This site on a MarR family transcriptional regulator posed a mixed chemical problem. Its largely helical surface set exposed leucines and aromatic rings among many acidic side chains and a few basic ones, so an antibody Fv had to cover hydrophobic patches while accommodating the charges beside them. All structures and binding effects here were a model's estimates, presumably reasonable, and none was measured.

Target sequence: MAARFGLNTTDLECLDLIQLQGRVSAGELAAATGLTSGAVTALIDRMERAGYVERVDDPADRRRVLVRIRKGSIGDIEKVYAPLQKRMFGLWSQYSAADLEVVADFLSRSLELSVACVTELRNQKASRKPL

Starting Fv: VH: EVQLQQSGPELVKPGASVKISCKASGYTFTRYDMNWVKQSHGKNLEWIGLIDPKYSATRYNQKFKGKATLTVDKSSRTAYMELLSLTSEDSAVYYCARNFLKLYFMNVWGAGTTVTVSS VL: DIQMTQTTSSLSASLGDRVTISCRASQDISEKLHWYQQKPDGTVNLLIFYTEFKYSGVPSRFSGSGSGTDYSLTISNLEQEDIATYFCQQSEEFPLTFGGGTKLEIK

In silico complex, binder last:
Amino acid sequence: MAARFGLNTTDLECLDLIQLQGRVSAGELAAATGLTSGAVTALIDRMERAGYVERVDDPADRRRVLVRIRKGSIGDIEKVYAPLQKRMFGLWSQYSAADLEVVADFLSRSLELSVACVTELRNQKASRKPL
Amino acid sequence: EVQLQQSGPELVKPGASVKISCKASGYTFTRYDMNWVKQSHGKNLEWIGLIDPKYSATRYNQKFKGKATLTVDKSSRTAYMELLSLTSEDSAVYYCARNFLKLYFMNVWGAGTTVTVSS
Amino acid sequence: DIQMTQTTSSLSASLGDRVTISCRASQDISEKLHWYQQKPDGTVNLLIFYTEFKYSGVPSRFSGSGSGTDYSLTISNLEQEDIATYFCQQSEEFPLTFGGGTKLEIK
């Protein structure tokens, strides 16, 4: 999903935060996520180029720039994934609440582990290049 | 065994504040958003807002801005709602309710906390 | 804000009946419509999510349908345990909003 729309997993997390809060500054986004200001700026640039967010002036402080979801942009994502989402909902309906909780926990932990492993492999590559 | 345990009933005077709690168990607290819902007159449901516990990020219904404040304590896996400047119109049952993942339907509800505002 | 309207506030039916509870949105909500059951003791349970999908443990006699602005919950073969108030809720946009509820009673 993320690659089809030119977004990585971190971009999607930030997009969710921007949608939740409505408008955020780059500084607020950095503080919430723990990303550097440079990483946040690059992330905003990617999402803006992809058409998902836009920068707007803060009417209360004109030095400040806010980021918000571009009107209609989420609808494009939803259209692409709607058939898959319905199939997933049909699958979820076949499970008990207890089983759904276990599966959600397992998948979330598996994702976190996968991210940690990728990070570890990148660090090992850096260590193996002594020159 | 996902459970949301809400604090007990509150009898409070007009003008006071109250803070009610919702203790979560049986799941990873930071993975799901916590909503708060007001039920007036035993019927009308109004969404107050939600909090993402991972980032302490909130969204409020405009009607409740300045009335309600949502917070979390990650270490105790507890969500809080504080209601300010209470009036008789704040007398209601208040529910905490958890989303499933990042979908905005509430699959687990607390039992409710009754707040009664009387002189 | 998206207004959700349940025109029928109270409904009486007999055991074994088929009932339909309506919910109308003030604008298209793209099937992001969910149904909750509130028992007389105040317990709230999710029944249906995204218009038609039954949540865990929900009996087959419950079904949901609709599109655009018009949605419904159907309960076939009513049972005593179905005495409750039923609420619809939209998640198309913030604020999340509920219908006014439909109280179901058995004659």
């Amino acid at each position: 999903m993320a690659a089809r729309f030119g977004l990585n997993t971190t971009d999607l997390e930030c997009l969710d935060l921007i949608q939740l809060q409505g408008r955020v500054s780059a500084g607020e986004l950095a503080a919430a996520t723990g990303l550097t200001s440079g990483a946040v700026t690059a992330l905003i640039d990617r999402m803006e180029r992809a058409g998902y967010v836009e920068r707007v002036d803060d009417p209360a402080d004109r030095r400040r720039v806010l980021v918000r979801i571009r009107k209609g942009s989420i609808g494009d994502i939803e259209k692409v994934y709607a058939p898959l989402q319905k199939r997933m909902f049909g699958l979820w309906s076949q499970y008990s609440a207890a089983d759904l909780e276990v599966v959600a926990d397992f998948l979330s932990r598996s994702l976190e582990l996968s991210v940690a492993c990728v990070t570890e492999l990148r660090n090992q590559k850096a260590s193996r290049k002594p020159l | 065994e996902v459970q949301l345990q809400q604090s007990g009933p509150e009898l409070v005077k007009p003008g006071a504040s109250v803070k009610i709690s919702c203790k979560a168990s049986g799941y990873t607290f930071t993975r799901y958003d916590m909503n708060w819902v007001k039920q007036s007159h035993g019927k009308n449901l109004e969404w107050i807002g939600l909090i993402d516990p991972k980032y302490s990020a909130t969204r409020y219904n405009q009607k409740f801005k300045g009335k309600a404040t949502l917070t979390v304590d990650k270490s105790s896996r507890t969500a809080y709602m504080e209601l300010l400047s209470l009036t008789s119109e704040d007398s209601a049952v208040y529910y905490c309710a958890r989303n499933f993942l990042k979908l905005y339907f509430m699959n687990v509800w607390g039992a409710g906390t009754t707040v009664t505002v009387s002189s | 804000d998206i207004q959700m309207t349940q025109t029928t506030s109270s409904l009486s039916a007999s055991l074994g009946d088929r009932v339909t509870i309506s919910c109308r949105a003030s604008q298209d909500i793209s099937e992001k419509l969910h149904w909750y059951q509130q028992k007389p003791d105040g317990t709230v349970n999710l029944l249906i999510f995204y218009t038609e999908f039954k949540y865990s443990g929900v009996p087959s006699r419950f079904s949901g349908s609709g599109s655009g602005t018009d949605y419904s919950l159907t309960i076939s073969n009513l049972e005593q345990e179905d005495i409750a108030t039923y609420f619809c809720q939209q998640s198309e946009e913030f604020p999340l909003t509920f219908g006014g509820g439909t109280k179901l009673e058995i004659k």

Numbering is sequential along each chain. Antibody residues are marked VH or VL, and all others belong to the target. Each mutant was compared with the baseline, the best design up to that point.

## Mutant 1

VH Y104F with VL F53L was predicted to be strongly deleterious and was discarded. VH Tyr104 had only grazed Leu20, while VL Phe53 in CDR-L2 had rested against Lys86, Phe89 and Gly90. The mutant could not be placed reliably on the target, so its contacts offered no explanation.

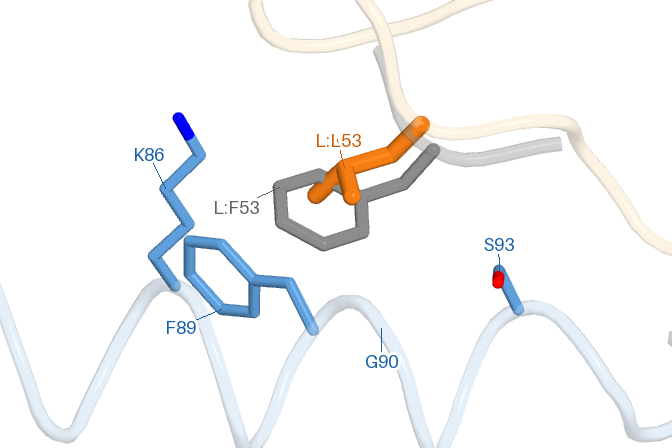
VL F53L near target Lys86, Phe89 and Gly90, with the old side chain gray, the new one orange and target residues blue. The close-ups each come from a single predicted structure, whose polar contacts are dashed; the description keeps to bonds found in a majority of the models.

## Mutant 2

VL Y50P was predicted to be neutral and was not kept. Proline in CDR-L2 packed against Phe89 as tyrosine had, suggesting that a compact nonpolar ring could serve here.

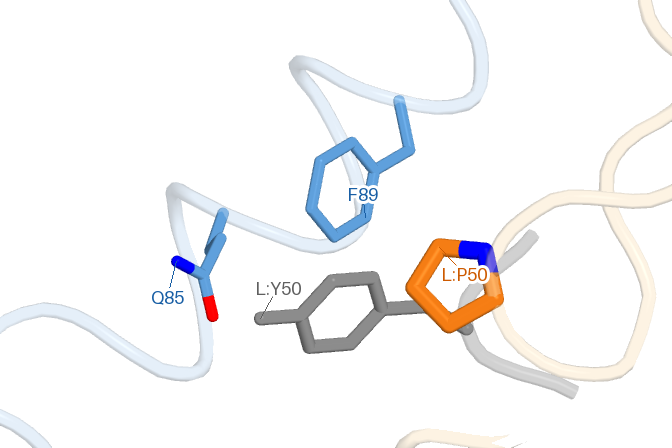
VL Y50P near target Gln85 and Phe89.

## Mutant 3

Combining VH R31H and VH N99E was neutral in the prediction, and the baseline stood. In CDR-H1, VH His31 still touched Ser108 but traded arginine's salt bridge with Asp105 for a hydrogen bond to Glu112. VH Thr28 picked up Asp105, perhaps compensating. VH position 99 made no lasting contact with either side chain.

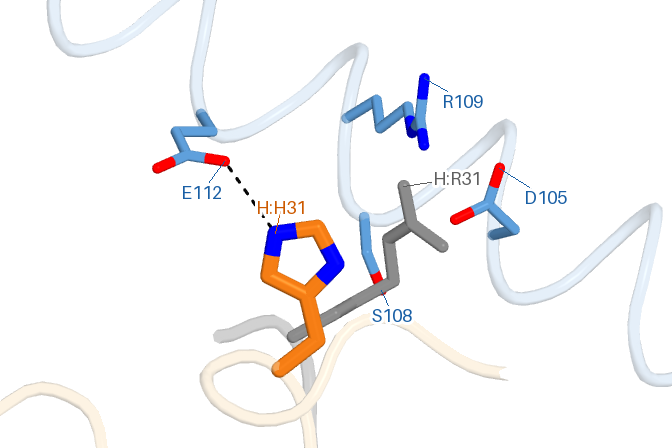
VH R31H near target Asp105, Ser108, Arg109 and Glu112.

## Mutant 4

For VH Y104H, the predicted effect was neutral, so tyrosine stayed. Histidine lost the marginal CDR-H3 contact with Leu20, which apparently contributed little in this pose.

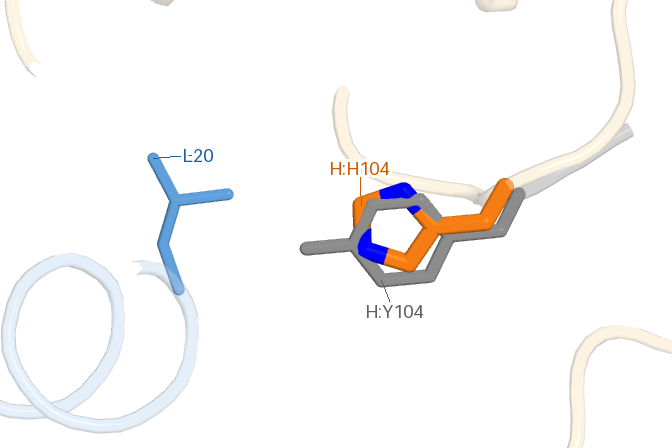
VH Y104H near target Leu20.

## Mutant 5

VH D52R was predicted to be beneficial and became the baseline. The CDR-H2 aspartate had only brushed Leu17 and Leu20, whereas arginine formed a salt bridge with Asp16 and packed against Leu20. A long, positive side chain probably suited a patch where an acid adjoined a leucine.

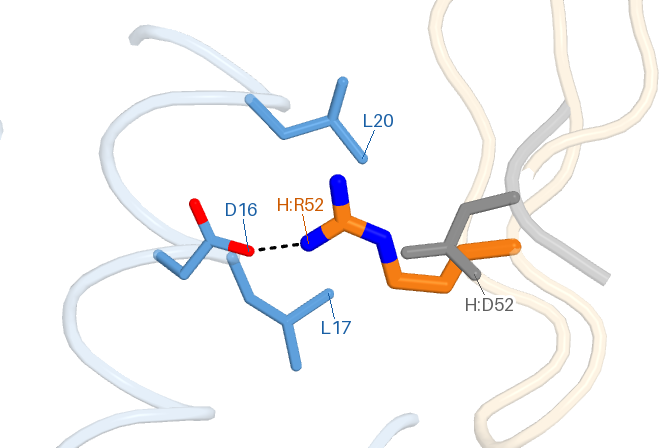
VH D52R near target Asp16, Leu17 and Leu20.

## Mutant 6

VH R31H, now paired with VL L96F, was predicted to be beneficial, and both were carried forward. VH Arg31 had formed salt bridges with Asp105 and Glu112 but sat close to the like-charged Arg109. Histidine hydrogen-bonded to Ser108 and Glu112 and packed against both and Arg109, plausibly relieving repulsion.

VL position 96 had no steady contact before or after, though VL Ser56 gained a hydrogen bond to the Tyr95 backbone. Neither change could take sole credit, especially as VH R31H had been part of a neutral pair earlier.

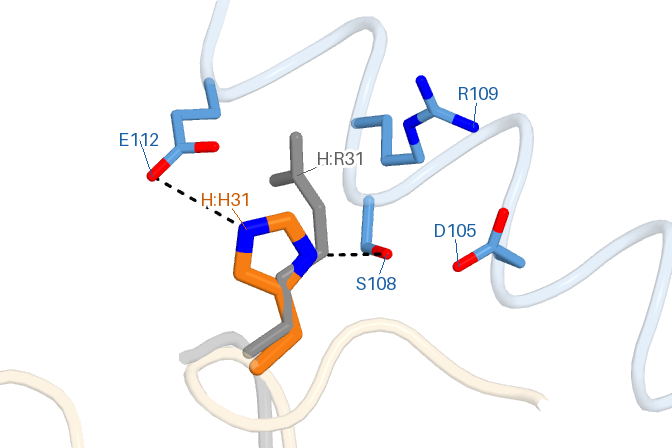
VH R31H near target Asp105, Ser108, Arg109 and Glu112.

## Mutant 7

The pair VL S56D and VL F94V was predicted to be deleterious and was dropped. VL Ser56 in CDR-L2 had hydrogen-bonded to the backbones of Tyr95 and Ala97, and aspartate kept only the latter bond. In CDR-L3, the smaller valine lost phenylalanine's contact with Leu20. Either loss could have mattered.

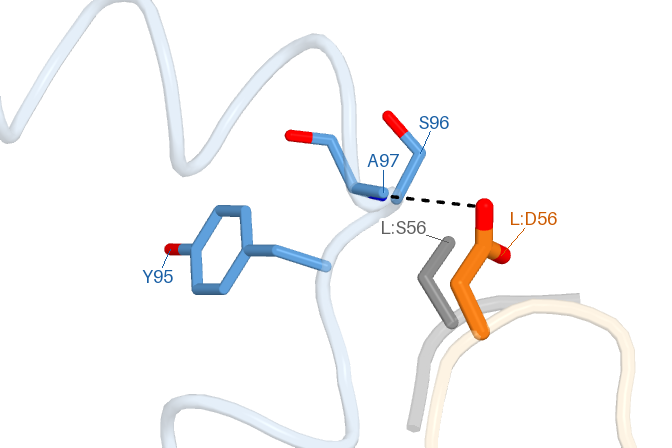
VL S56D near target Tyr95, Ser96 and Ala97.

## Mutant 8

VH Y32E with VL F53P gave a neutral prediction, leaving the baseline in place. VH position 32 barely met the target either way. VL Pro53 retained Phe89 but lost Lys86 and Gly90. New contacts, including a salt bridge from VL Glu52 to Lys86, may have offset this.

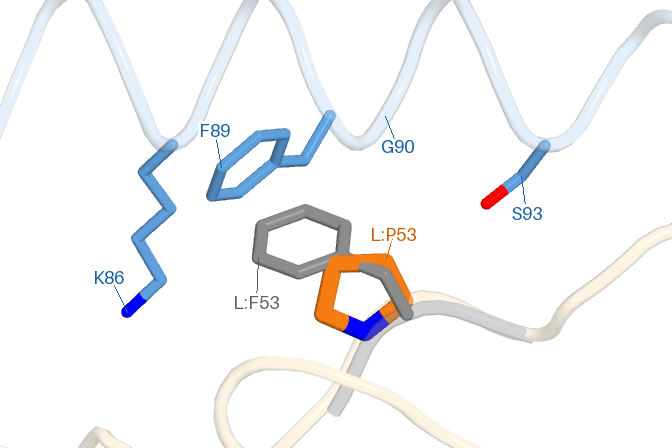
VL F53P near target Lys86, Phe89 and Gly90.

## Mutant 9

VL F53W together with VL S56D was predicted to be deleterious, and neither was retained. Tryptophan covered the same residues as phenylalanine, while aspartate again missed the Tyr95 backbone. VL Lys54 also lost its backbone hydrogen bond to Ser93. Suspicion fell on VL S56D, shared with mutant 7, although it was never tested alone.

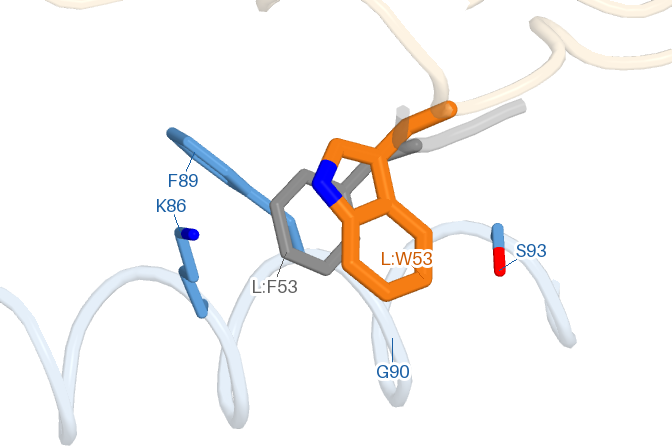
VL F53W near target Lys86, Phe89 and Gly90.

## Mutant 10

VL E93M was predicted to be neutral and was set aside. Neither side chain at this CDR-L3 position held a target contact, which probably explained why removing the charge mattered so little.

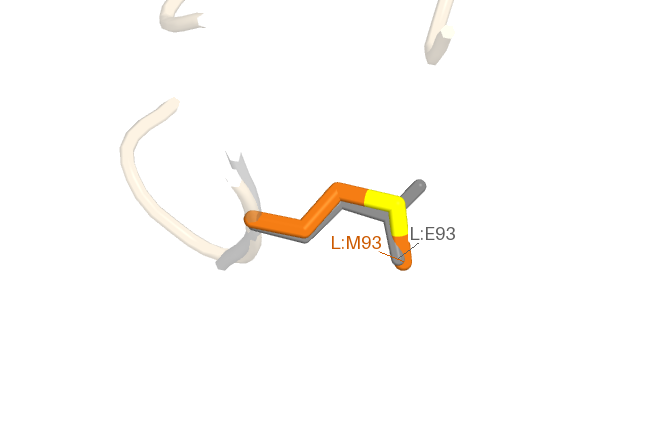
VL E93M, with no target residue close enough to be drawn.

## Mutant 11

Changing CDR-H3 by VH R98I and VH F100Y was predicted to be deleterious, so the baseline remained. Isoleucine could not replace arginine's salt bridge with Glu101. Tyrosine lost phenylalanine's packing against Trp92, Leu100 and Ala104, possibly because its hydroxyl fitted that nonpolar patch poorly. The two effects could not be separated.

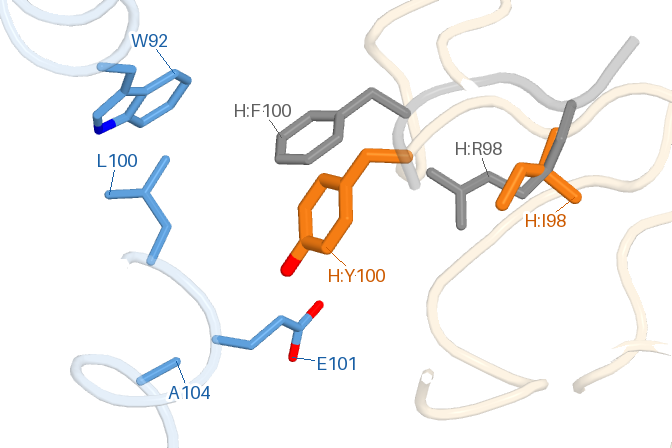
VH R98I and VH F100Y near target Trp92, Leu100, Glu101 and Ala104.

## Mutant 12

A deleterious effect was predicted for VH H31S with VL F49N, and both were rejected. Serine only grazed Ser108, giving up histidine's hydrogen bonds and packing. In the framework, VL Phe49 had lain against Phe89 and Trp92, but asparagine scarcely reached Phe89. Both replacements seemed too small to maintain these contacts.

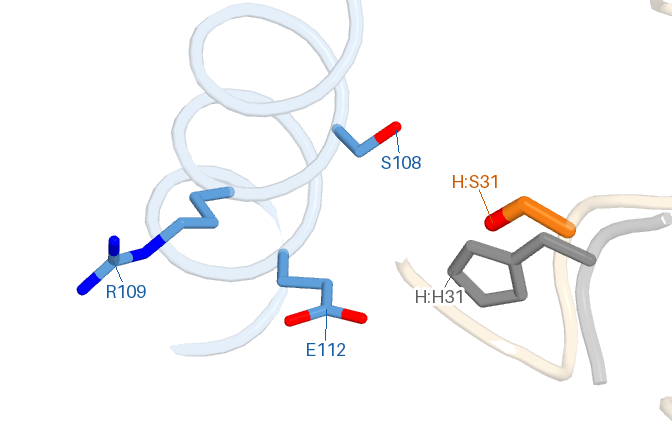
VH H31S near target Ser108, Arg109 and Glu112.

## Mutant 13

VH F100L was predicted to be neutral and was not adopted. Leucine kept Trp92 while losing Leu100 and Ala104. Nonpolar contact with Trp92 thus appeared sufficient here, even without an aromatic ring.

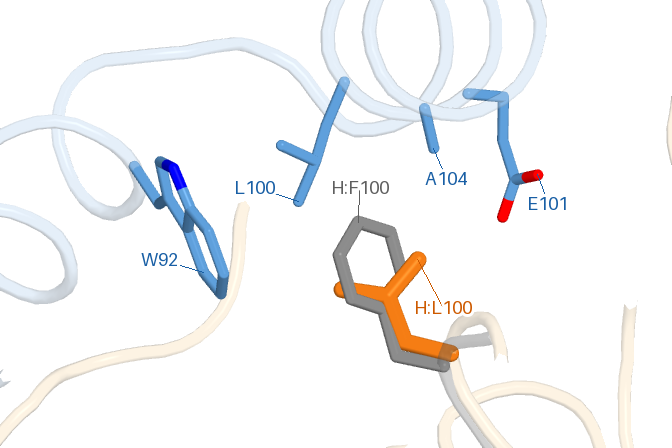
VH F100L near target Trp92, Leu100 and Ala104.

## Mutant 14

The reversion VH R52D, combined with VH M106F, was predicted to be deleterious and was discarded. Aspartate lost the Asp16 salt bridge and most contact with Leu20, while VH position 106 made no steady contact either way. Given mutant 5, losing the arginine was the likelier cause.

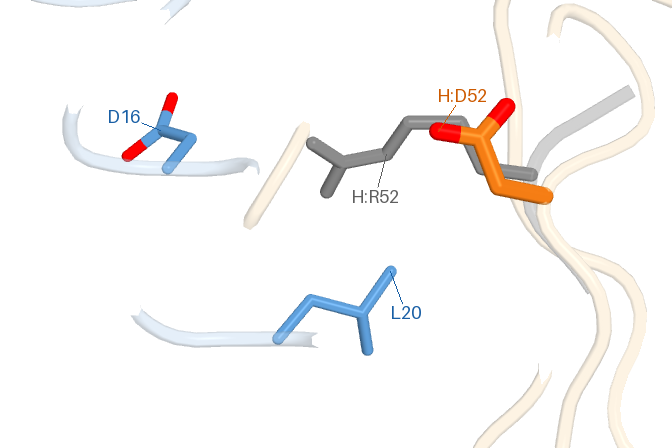
VH R52D near target Asp16 and Leu20.

## Mutant 15

With VH R59Q and VL S56F, the prediction was deleterious, and the baseline held. VH Arg59 in CDR-H2 had hydrogen-bonded to the backbones of Gln19 and Leu20, and glutamine kept only Leu20. VL Phe56 packed against Tyr95 and Ser96 but, lacking a hydroxyl, lost both of serine's hydrogen bonds. Either change could have contributed.

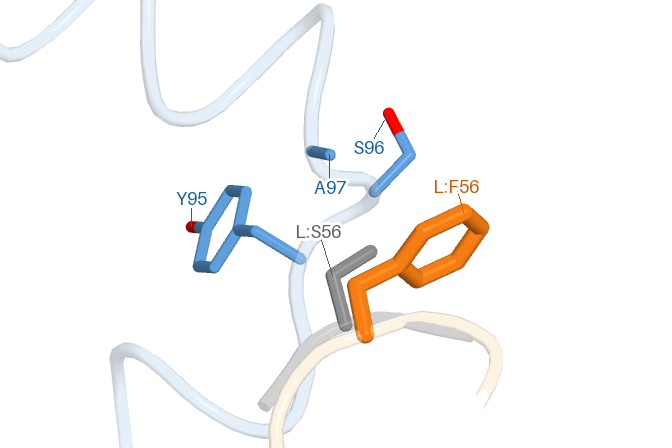
VL S56F near target Tyr95, Ser96 and Ala97.

## Mutant 16

VH R59Y with VL E93M was predicted to be beneficial, and both entered the baseline. VH Tyr59 exchanged arginine's backbone hydrogen bonds for packing against Leu17 and Gln21, while VL Met93 only brushed Leu20. Nearby contacts shifted: VH Tyr55 gained Thr33 and Gly34, VH Ala57 gained Ala32, and VH Arg52 left Asp16 and Leu20.

Since VL E93M alone had been neutral, the tyrosine probably drove the gain, perhaps by seating CDR-H2 better against the target.

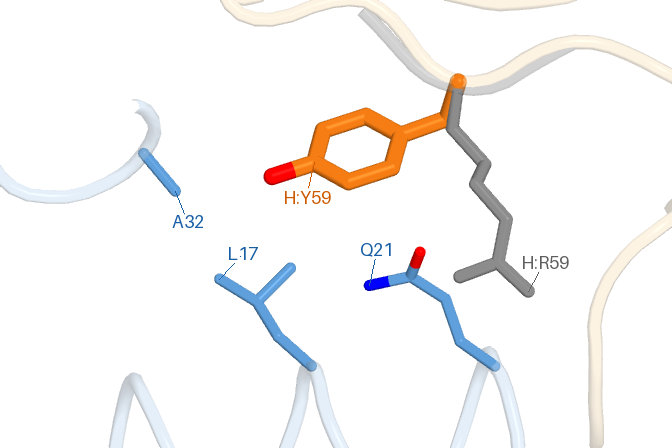
VH R59Y near target Leu17, Gln21 and Ala32, with the old binder laid onto the new pose.

## What the predictions favored

Mutant 16 was the best design overall, with a confidently modelled interface and far better predicted binding than the start. It carried VH R31H, D52R and R59Y, and VL E93M and L96F.

Final Fv: VH: EVQLQQSGPELVKPGASVKISCKASGYTFTHYDMNWVKQSHGKNLEWIGLIRPKYSATYYNQKFKGKATLTVDKSSRTAYMELLSLTSEDSAVYYCARNFLKLYFMNVWGAGTTVTVSS VL: DIQMTQTTSSLSASLGDRVTISCRASQDISEKLHWYQQKPDGTVNLLIFYTEFKYSGVPSRFSGSGSGTDYSLTISNLEQEDIATYFCQQSEMFPFTFGGGTKLEIK

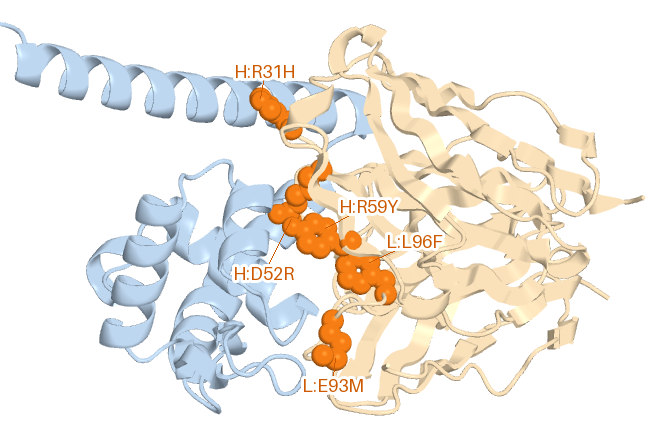
The final complex, with the target pale blue, the binder pale orange and side chains that differ from the start shown as orange spheres.

The predictions favored nonpolar cover for Phe89 and Trp92, supplied by VL Phe49, Tyr50 and Phe53 and VH Phe100 and Leu103. Some of these positions tolerated smaller nonpolar side chains. Around Leu17, Leu20 and Gln21, the final model used aromatic rings: VH Tyr59 and Tyr104, and VL Phe94 and Phe96.

Acidic patches suited arginine, with VH Arg98 meeting Glu101 and VH Arg52 meeting Asp16 or, finally, Glu13. Where Arg109 adjoined the acids, histidine at VH position 31 appeared to fit. The backbone at Tyr95 and Ala97 suited the small hydrogen-bond donor VL Ser56.

The predictions argued against aspartate at VH position 52. More tentatively, because these changes came in pairs, they disfavored replacing VL Ser56 or VH Arg98, shrinking VH His31 or VL Phe94, and adding polarity at VL position 49 or VH position 100. The combination of VH Y104F and VL F53L was also one to avoid, although its cost remained unexplained.